Designing a minibinder against a Streptomyces serine protease

The target is a Streptomyces serine protease, or possibly one domain of it: MLSHEDALAEARAFLDRTLTDGQYTIVLQPELTKEHAVAWAVRFDSQEHLDTGDMTRAPFTRVVIVPKDGAEPPYFPPSHLSVAELNARLAGPAGSAGPAPVASGT

The starting design is a helical minibinder of 78 residues: QSLFEELIKRLKIKNKKDIKLLKRIYNKYEKKFKIEEVLKKAKNGEIEKEEYIEIIDRAKRSIFEDFEKEKKELKKNQ

Modelled complex:
């Protein structure tokens, strides 16, 4: 399972390979990282926004979800999910020992 | 209001056709995310700062993506 430090490293690597256009200078905010049951929510911002306070300089997404078990790569929160829906998923369904989703029978 | 104006500024939109397009897309997502309600709650301290930031960021991303997609589709059909 990934520790806090592991999640920061995974988030940095993910951001470096995903946000490649050079528009933003990405700064991780480890003190704002939130631990969920199954993932770390690693927050970040742009130095440009932090220096100026100008919201037009901030990235459109400022959090990376890093799964703890490494079963999935880091990802940005899906735009179609509400915050409540995402947080419910990250808290684990009614306990992490709950039944698996319907098996994919093909 | 202020989120719509932020998007106009960020996208450097000046032409009336693009303003109308963005307004239509903004209104769609304002209803979906309850943007005005969320901003009011955040001002009143009724939701956590991180939660409000995340909601607003997602709304902005959705609006931007749809705006860019519709602009691209319009150019293809010219």
């Amino acid at each position: 399972m990934l520790s806090h430090e592991d999640a920061l490293a995974e988030a940095r690597a993910f951001l470096d390979r995903t946000l490649t256009d050079g528009q933003y200078t990405i700064v991780l905010q480890p003190e704002l990282t939130k631990e969920h049951a199954v993932a770390w929510a690693v927050r970040f911002d742009s130095q440009e926004h932090l220096d100026t306070g100008d919201m037009t300089r901030a990235p459109f997404t400022r959090v990376v979800i890093v799964p703890k078990d490494g079963a999935e790569p880091p990802y940005f929160p899906p735009s179609h999910l509400s915050v409540a829906e995402l947080n419910a998923r990250l808290a684990g369904p009614a306990g992490s020992a709950g039944p698996a989703p319907v098996a994919s029978g093909t | 209001q202020s989120l719509f104006e932020e998007l106009i500024k960020r996208l450097k939109i000046k032409n009336k056709k693009d303003i109308k397009l963005l307004k239509r897309i903004y209104n769609k997502y304002e209803k979906k995310f309850k943007i005005e309600e969320v901003l009011k709650k955040a001002k009143n301290g009724e939701i956590e700062k991180e939660e409000y930031i995340e909601i607003i960021d997602r709304a902005k991303r959705s609006i931007f993506e749809d705006f860019e997609k519709e602009k691209k589709e319009l150019k293809k059909n010219q």

The site consists mostly of two target loops, one bearing Phe60 and Arg62 and the other running from Pro77 to Ser82, with Arg43 on a strand and Met55, Thr56 and Val83 in helices. Nothing here is measured; all structures and effects on binding are computational predictions.

At the start, Arg10 in the binder's first helix lies against the target's Thr56 and Phe60 and hydrogen-bonds to Tyr24 and the Ala58 backbone. From the fourth helix, Asp57, Lys60, Arg61 and Phe64 gather around the same Phe60 ring, while Arg58 reaches the other loop. Changes always refer to the binder, and each is made on the best design so far.

The first design, E6H, is expected to be a weaker binder than the start. Glu6, in the first helix, only grazes the target's Met55 and Thr56, yet with histidine the binder cannot be placed reliably. Such light contacts do not explain the loss.

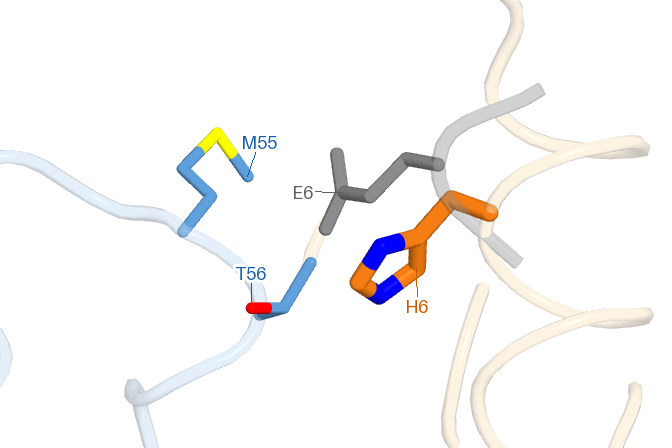
E6H is shown with the old side chain in gray, the new one in orange, and the target's Met55 and Thr56 in blue. Dashes in these pictures mark polar contacts in a single prediction; the text goes by what most predictions agree on, which may be fewer bonds.

Together, D57L and R61T make the design less likely to bind, by the model. Asp57 forms a salt bridge with the target's Arg62, and Arg61 hydrogen-bonds to the target's Pro77 backbone. Leucine has no charge and threonine little reach, so both links are probably lost, although the new arrangement is uncertain.

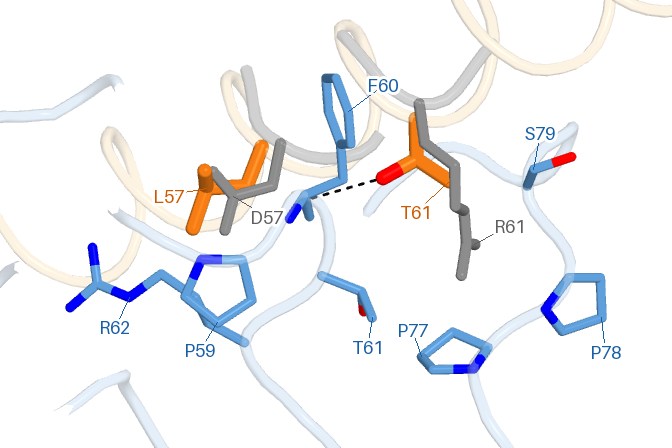
D57L and R61T are shown with the target's Phe60, Arg62 and Pro77 to Ser79.

R61L alone leaves the design about as likely to bind, by the model. Leucine gives up the target's Phe60 and Pro77 and rests on Ser79, while the binder's Leu7 settles against Phe60. Gains and losses appear to cancel, and the starting design remains the best so far.

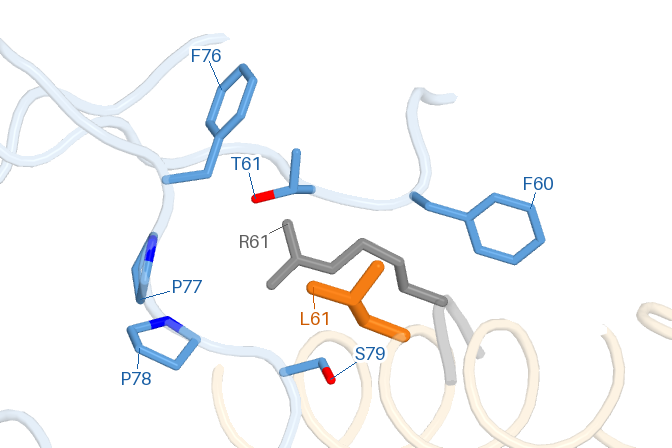
R61L is shown near the target's Phe60, Pro77 and Ser79.

With L7I and E51K, the expectation is a weaker binder. Leu7 only brushes the target's Phe60, and Glu51, in the fourth helix, has no lasting partner on the target. No dependable complex emerges; isoleucine's branching may fit the first helix poorly, but either change could be responsible.

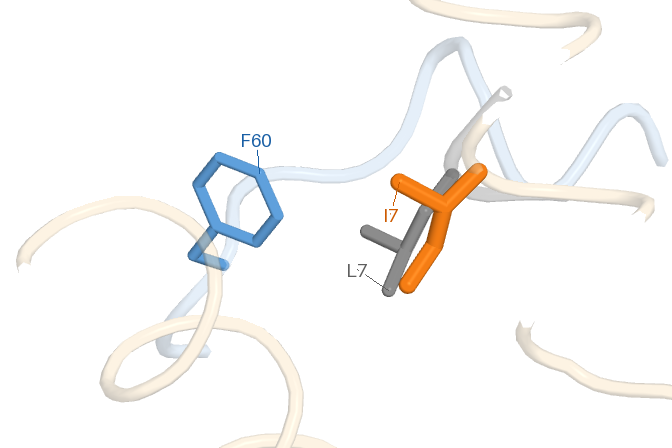
L7I is laid onto the earlier design's pose beside the target's Phe60.

The R58Q design is expected to bind about as well as the start. Arg58 hydrogen-bonds to the backbone of the target's Leu81 and Ser82 and leans on Pro77, Val83 and Leu86. Glutamine keeps the Leu81 bond and touches Ser82, suggesting that a positive charge is dispensable here. The change is not kept.

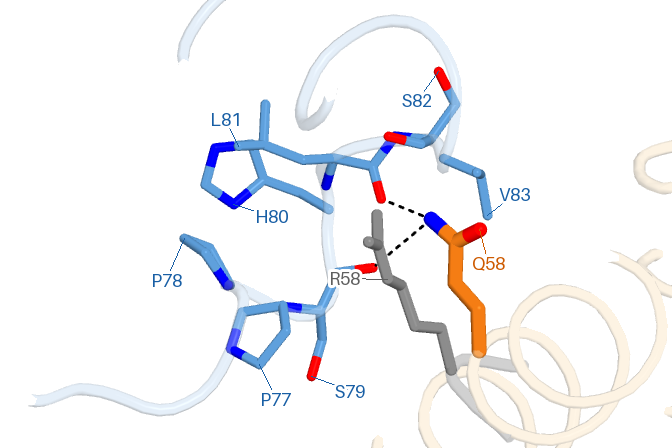
R58Q is shown along the target's Pro77 to Val83.

Combining E50Q with F64K gives what is expected to be a stronger binder. Lys64 lies against the target's Phe60 as the phenylalanine did, plausibly through its long hydrocarbon stem, and Gln50 stays at the margin, near the target's Leu32 and Arg43. Elsewhere, Leu7 closes onto Phe60 and Arg58 gains a bond to the target's Pro78 backbone, although Arg10 loses its bond to Tyr24. Neither change can be credited alone, and both pass into the new best design so far.

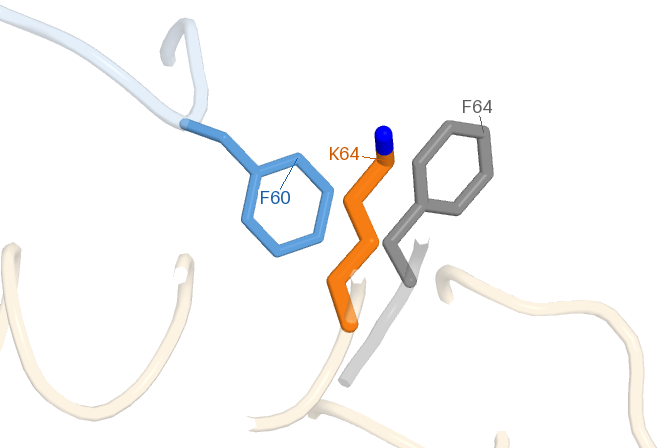
F64K is shown beside the target's Phe60.

F33W, in the second helix, makes binding neither more nor less likely, by the model. Phe33 rests on the target's Ser82, whereas tryptophan only skims Ser79 and His80. This contact seems peripheral, and phenylalanine stays.

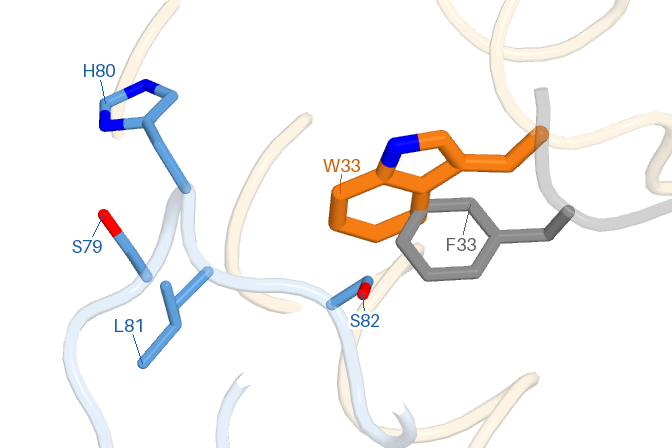
F33W is shown with the target's Ser79 to Ser82.

A design with D57F and R61P is expected to be a far weaker binder. Asp57 now pairs with the target's Arg43 and Arg62, and Arg61 hydrogen-bonds to the target's Thr61 and Pro77. Phenylalanine cannot form salt bridges and proline tends to break a helix, either of which could explain why no clear binding mode is found.

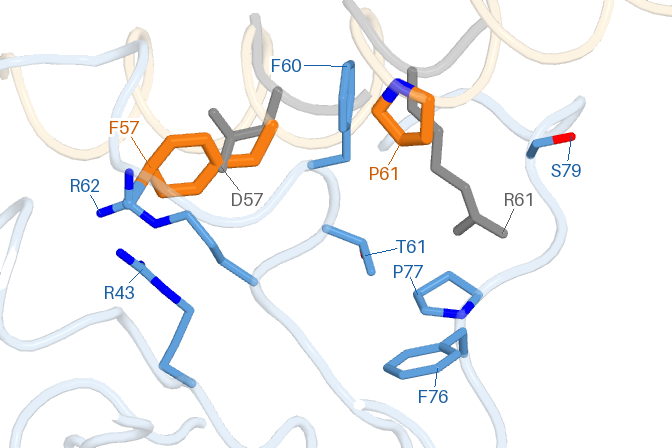
D57F and R61P are shown with the target's Arg43, Thr61, Arg62 and Pro77.

R10E with K64E leaves the design much less likely to bind, by the model. Arg10 hydrogen-bonds to the backbone of the target's Met55 and Ala58, and both original side chains touch Phe60. The new complex is poorly defined, but glutamate cannot donate hydrogen bonds to backbone carbonyls, and negative charge may suit these spots beside the ring badly.

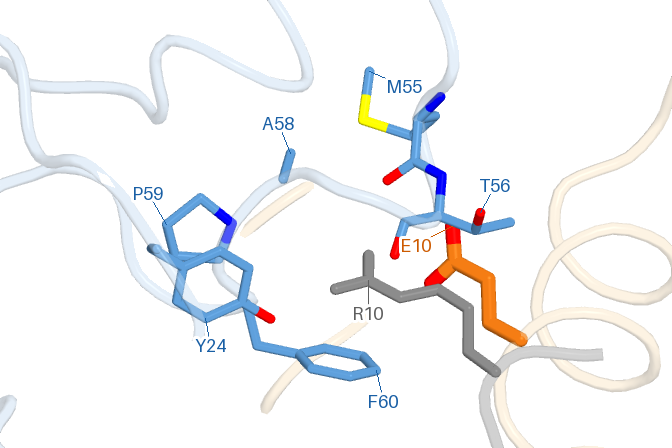
R10E is laid onto the earlier design's pose with the target's Met55, Thr56, Ala58 and Phe60.

R58K is expected to give a far weaker binder. Arg58 bonds to the backbone of the target's Pro78 and Leu81, and with lysine the binder finds no convincing position. Since glutamine is tolerated in the starting design, this loop probably favors a flat end group that donates hydrogen bonds over charge alone.

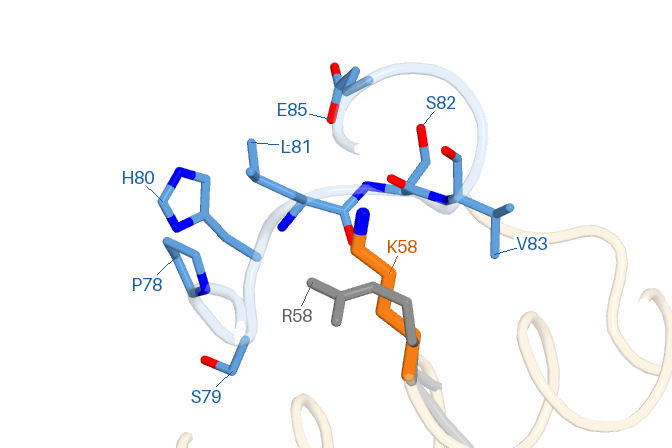
R58K is laid onto the earlier design's pose along the target's Pro78 to Val83.

With L7F, binding becomes much less likely, by the model. Leu7 now sits against the target's Phe60, and a rigid, bulkier ring may crowd that space, though there is no trustworthy structure to confirm it.

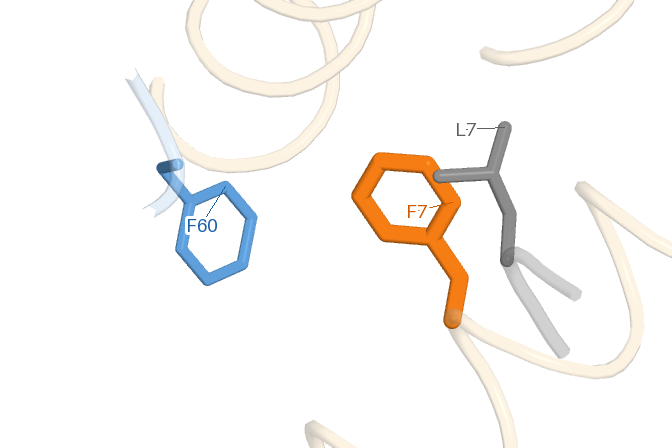
L7F is shown next to the target's Phe60.

The pair I53L and K60E is expected to leave binding about the same. Leu53 makes firmer contact with the target's Arg43 than isoleucine does, and Glu60 lies on the target's Phe60 just as lysine does. In this pairing, binder position 60 seems indifferent to charge. Neither change is carried forward.

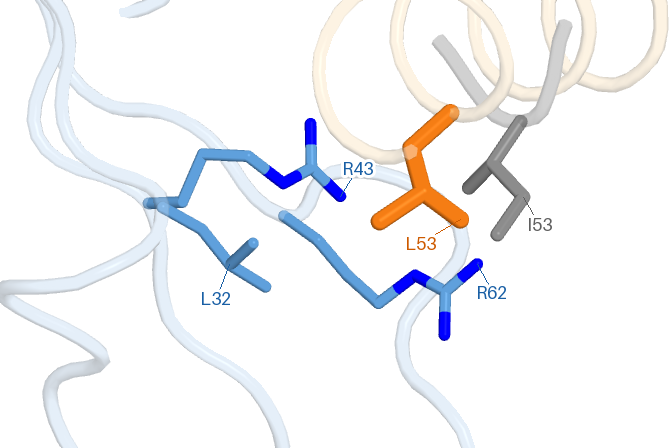
I53L is shown with the target's Leu32, Arg43 and Arg62.

A59I is expected to make a stronger binder, and it becomes the best design so far. Neither alanine nor isoleucine at this fourth-helix position makes sustained contact with the target, so the effect is presumably indirect, perhaps through packing within the binder. Arg10 gains a bond to the target's Pro59 backbone, Leu11 reaches Phe60, and Arg58 shifts its packing from the target's Leu81 to Pro77.

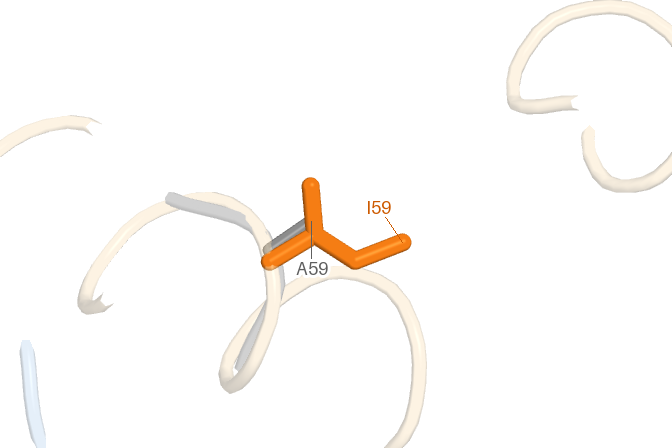
A59I is shown with no target residue close enough to draw.

The E54F design is far less likely to bind, by the model. Glu54 forms a salt bridge with the target's Arg43; phenylalanine instead settles among the target's Val63, Val83 and Leu86. Asp57 also loses its bridge to Arg43, and Arg61 its bond to the target's Thr61. Although Gln50 picks up a hydrogen bond to Arg43, the new contacts apparently cannot replace the charge pairing.

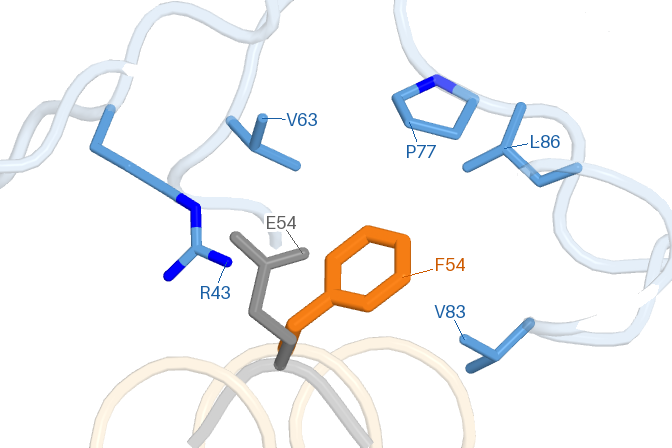
E54F is shown with the target's Arg43, Val63, Val83 and Leu86.

R61L, made on the current background, is expected to give a stronger binder and is kept in the best design so far. Leucine surrenders the hydrogen bonds to the target's Thr61 and Pro77 but stays against Ser79. Arg58 now bonds to the Pro77 backbone, Glu65 meets Ser79, and Glu54 pairs with the target's Lys34. The same change is neutral in the starting design, so its value seems to depend on the changes kept since.

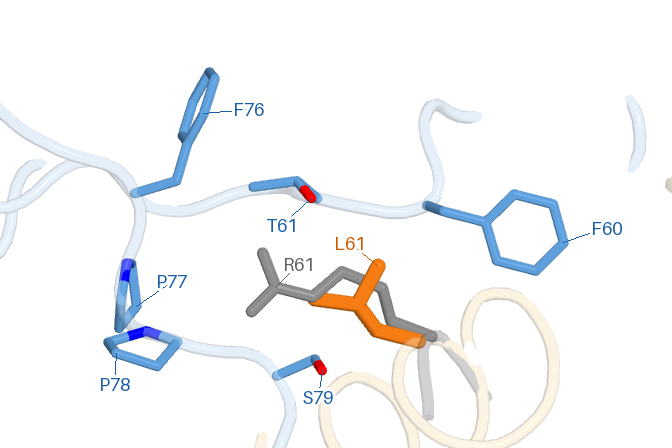
R61L is shown with the target's Thr61, Pro77 and Ser79.

Pairing E54F with R58Q makes the design less likely to bind, by the model. Gln58 bonds to the backbone of the target's Pro78, Ser79 and Leu81, and Phe54 again finds the hydrophobic patch around Val83. However, the bridge to the target's Lys34 goes, Asp57 lets go of Arg43, and Arg10 leaves Met55. Given the result for E54F alone, lost salt bridges are a likely cause.

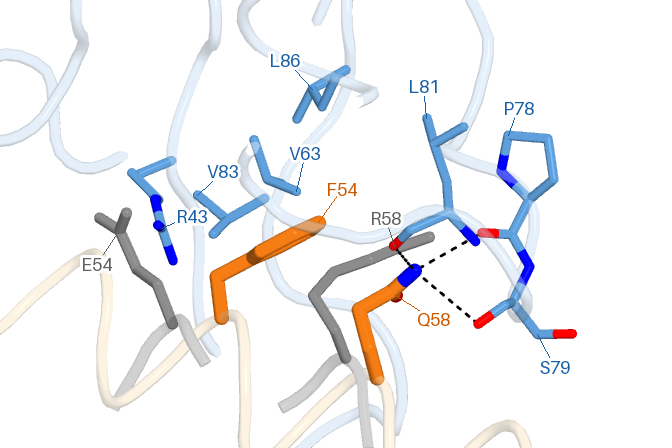
E54F and R58Q are shown with the target's Arg43, Pro78, Ser79, Leu81 and Val83.

The best design overall carries E50Q, A59I, R61L and F64K, has a confidently predicted interface, and is expected to be a far stronger binder than the start: QSLFEELIKRLKIKNKKDIKLLKRIYNKYEKKFKIEEVLKKAKNGEIEKQEYIEIIDRIKLSIKEDFEKEKKELKKNQ

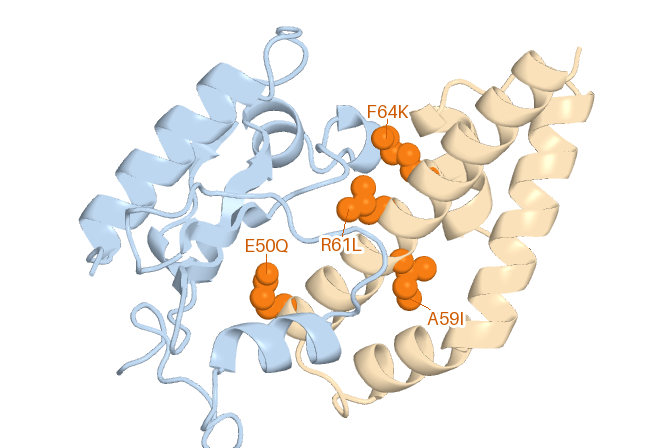
The final complex is shown with the target in pale blue, the binder in pale orange, and the side chains that differ from the start as orange spheres.

The predictions favor a binder that surrounds the target's Phe60 with leucines and long flexible side chains, here Leu7, Leu11, Arg10, Lys60 and Lys64. They favor hydrogen-bond donors facing the target's backbone, with Arg10 serving Met55, Ala58 and Pro59, and Arg58 serving Pro77, Pro78 and Leu81. Acidic residues at binder positions 54 and 57 suit the target's Lys34, Arg43 and Arg62. Isoleucine at 59 appears to help from behind the interface, and in that setting leucine is preferred at 61, against the target's Ser79.

The predictions argue against lysine at binder position 58, phenylalanine at 7, histidine at 6, and trading the salt bridge at 54 for hydrophobic contact. On the less certain evidence of paired changes, they also disfavor a hydrophobic residue at 57, proline at 61, and glutamates at 10 and 64.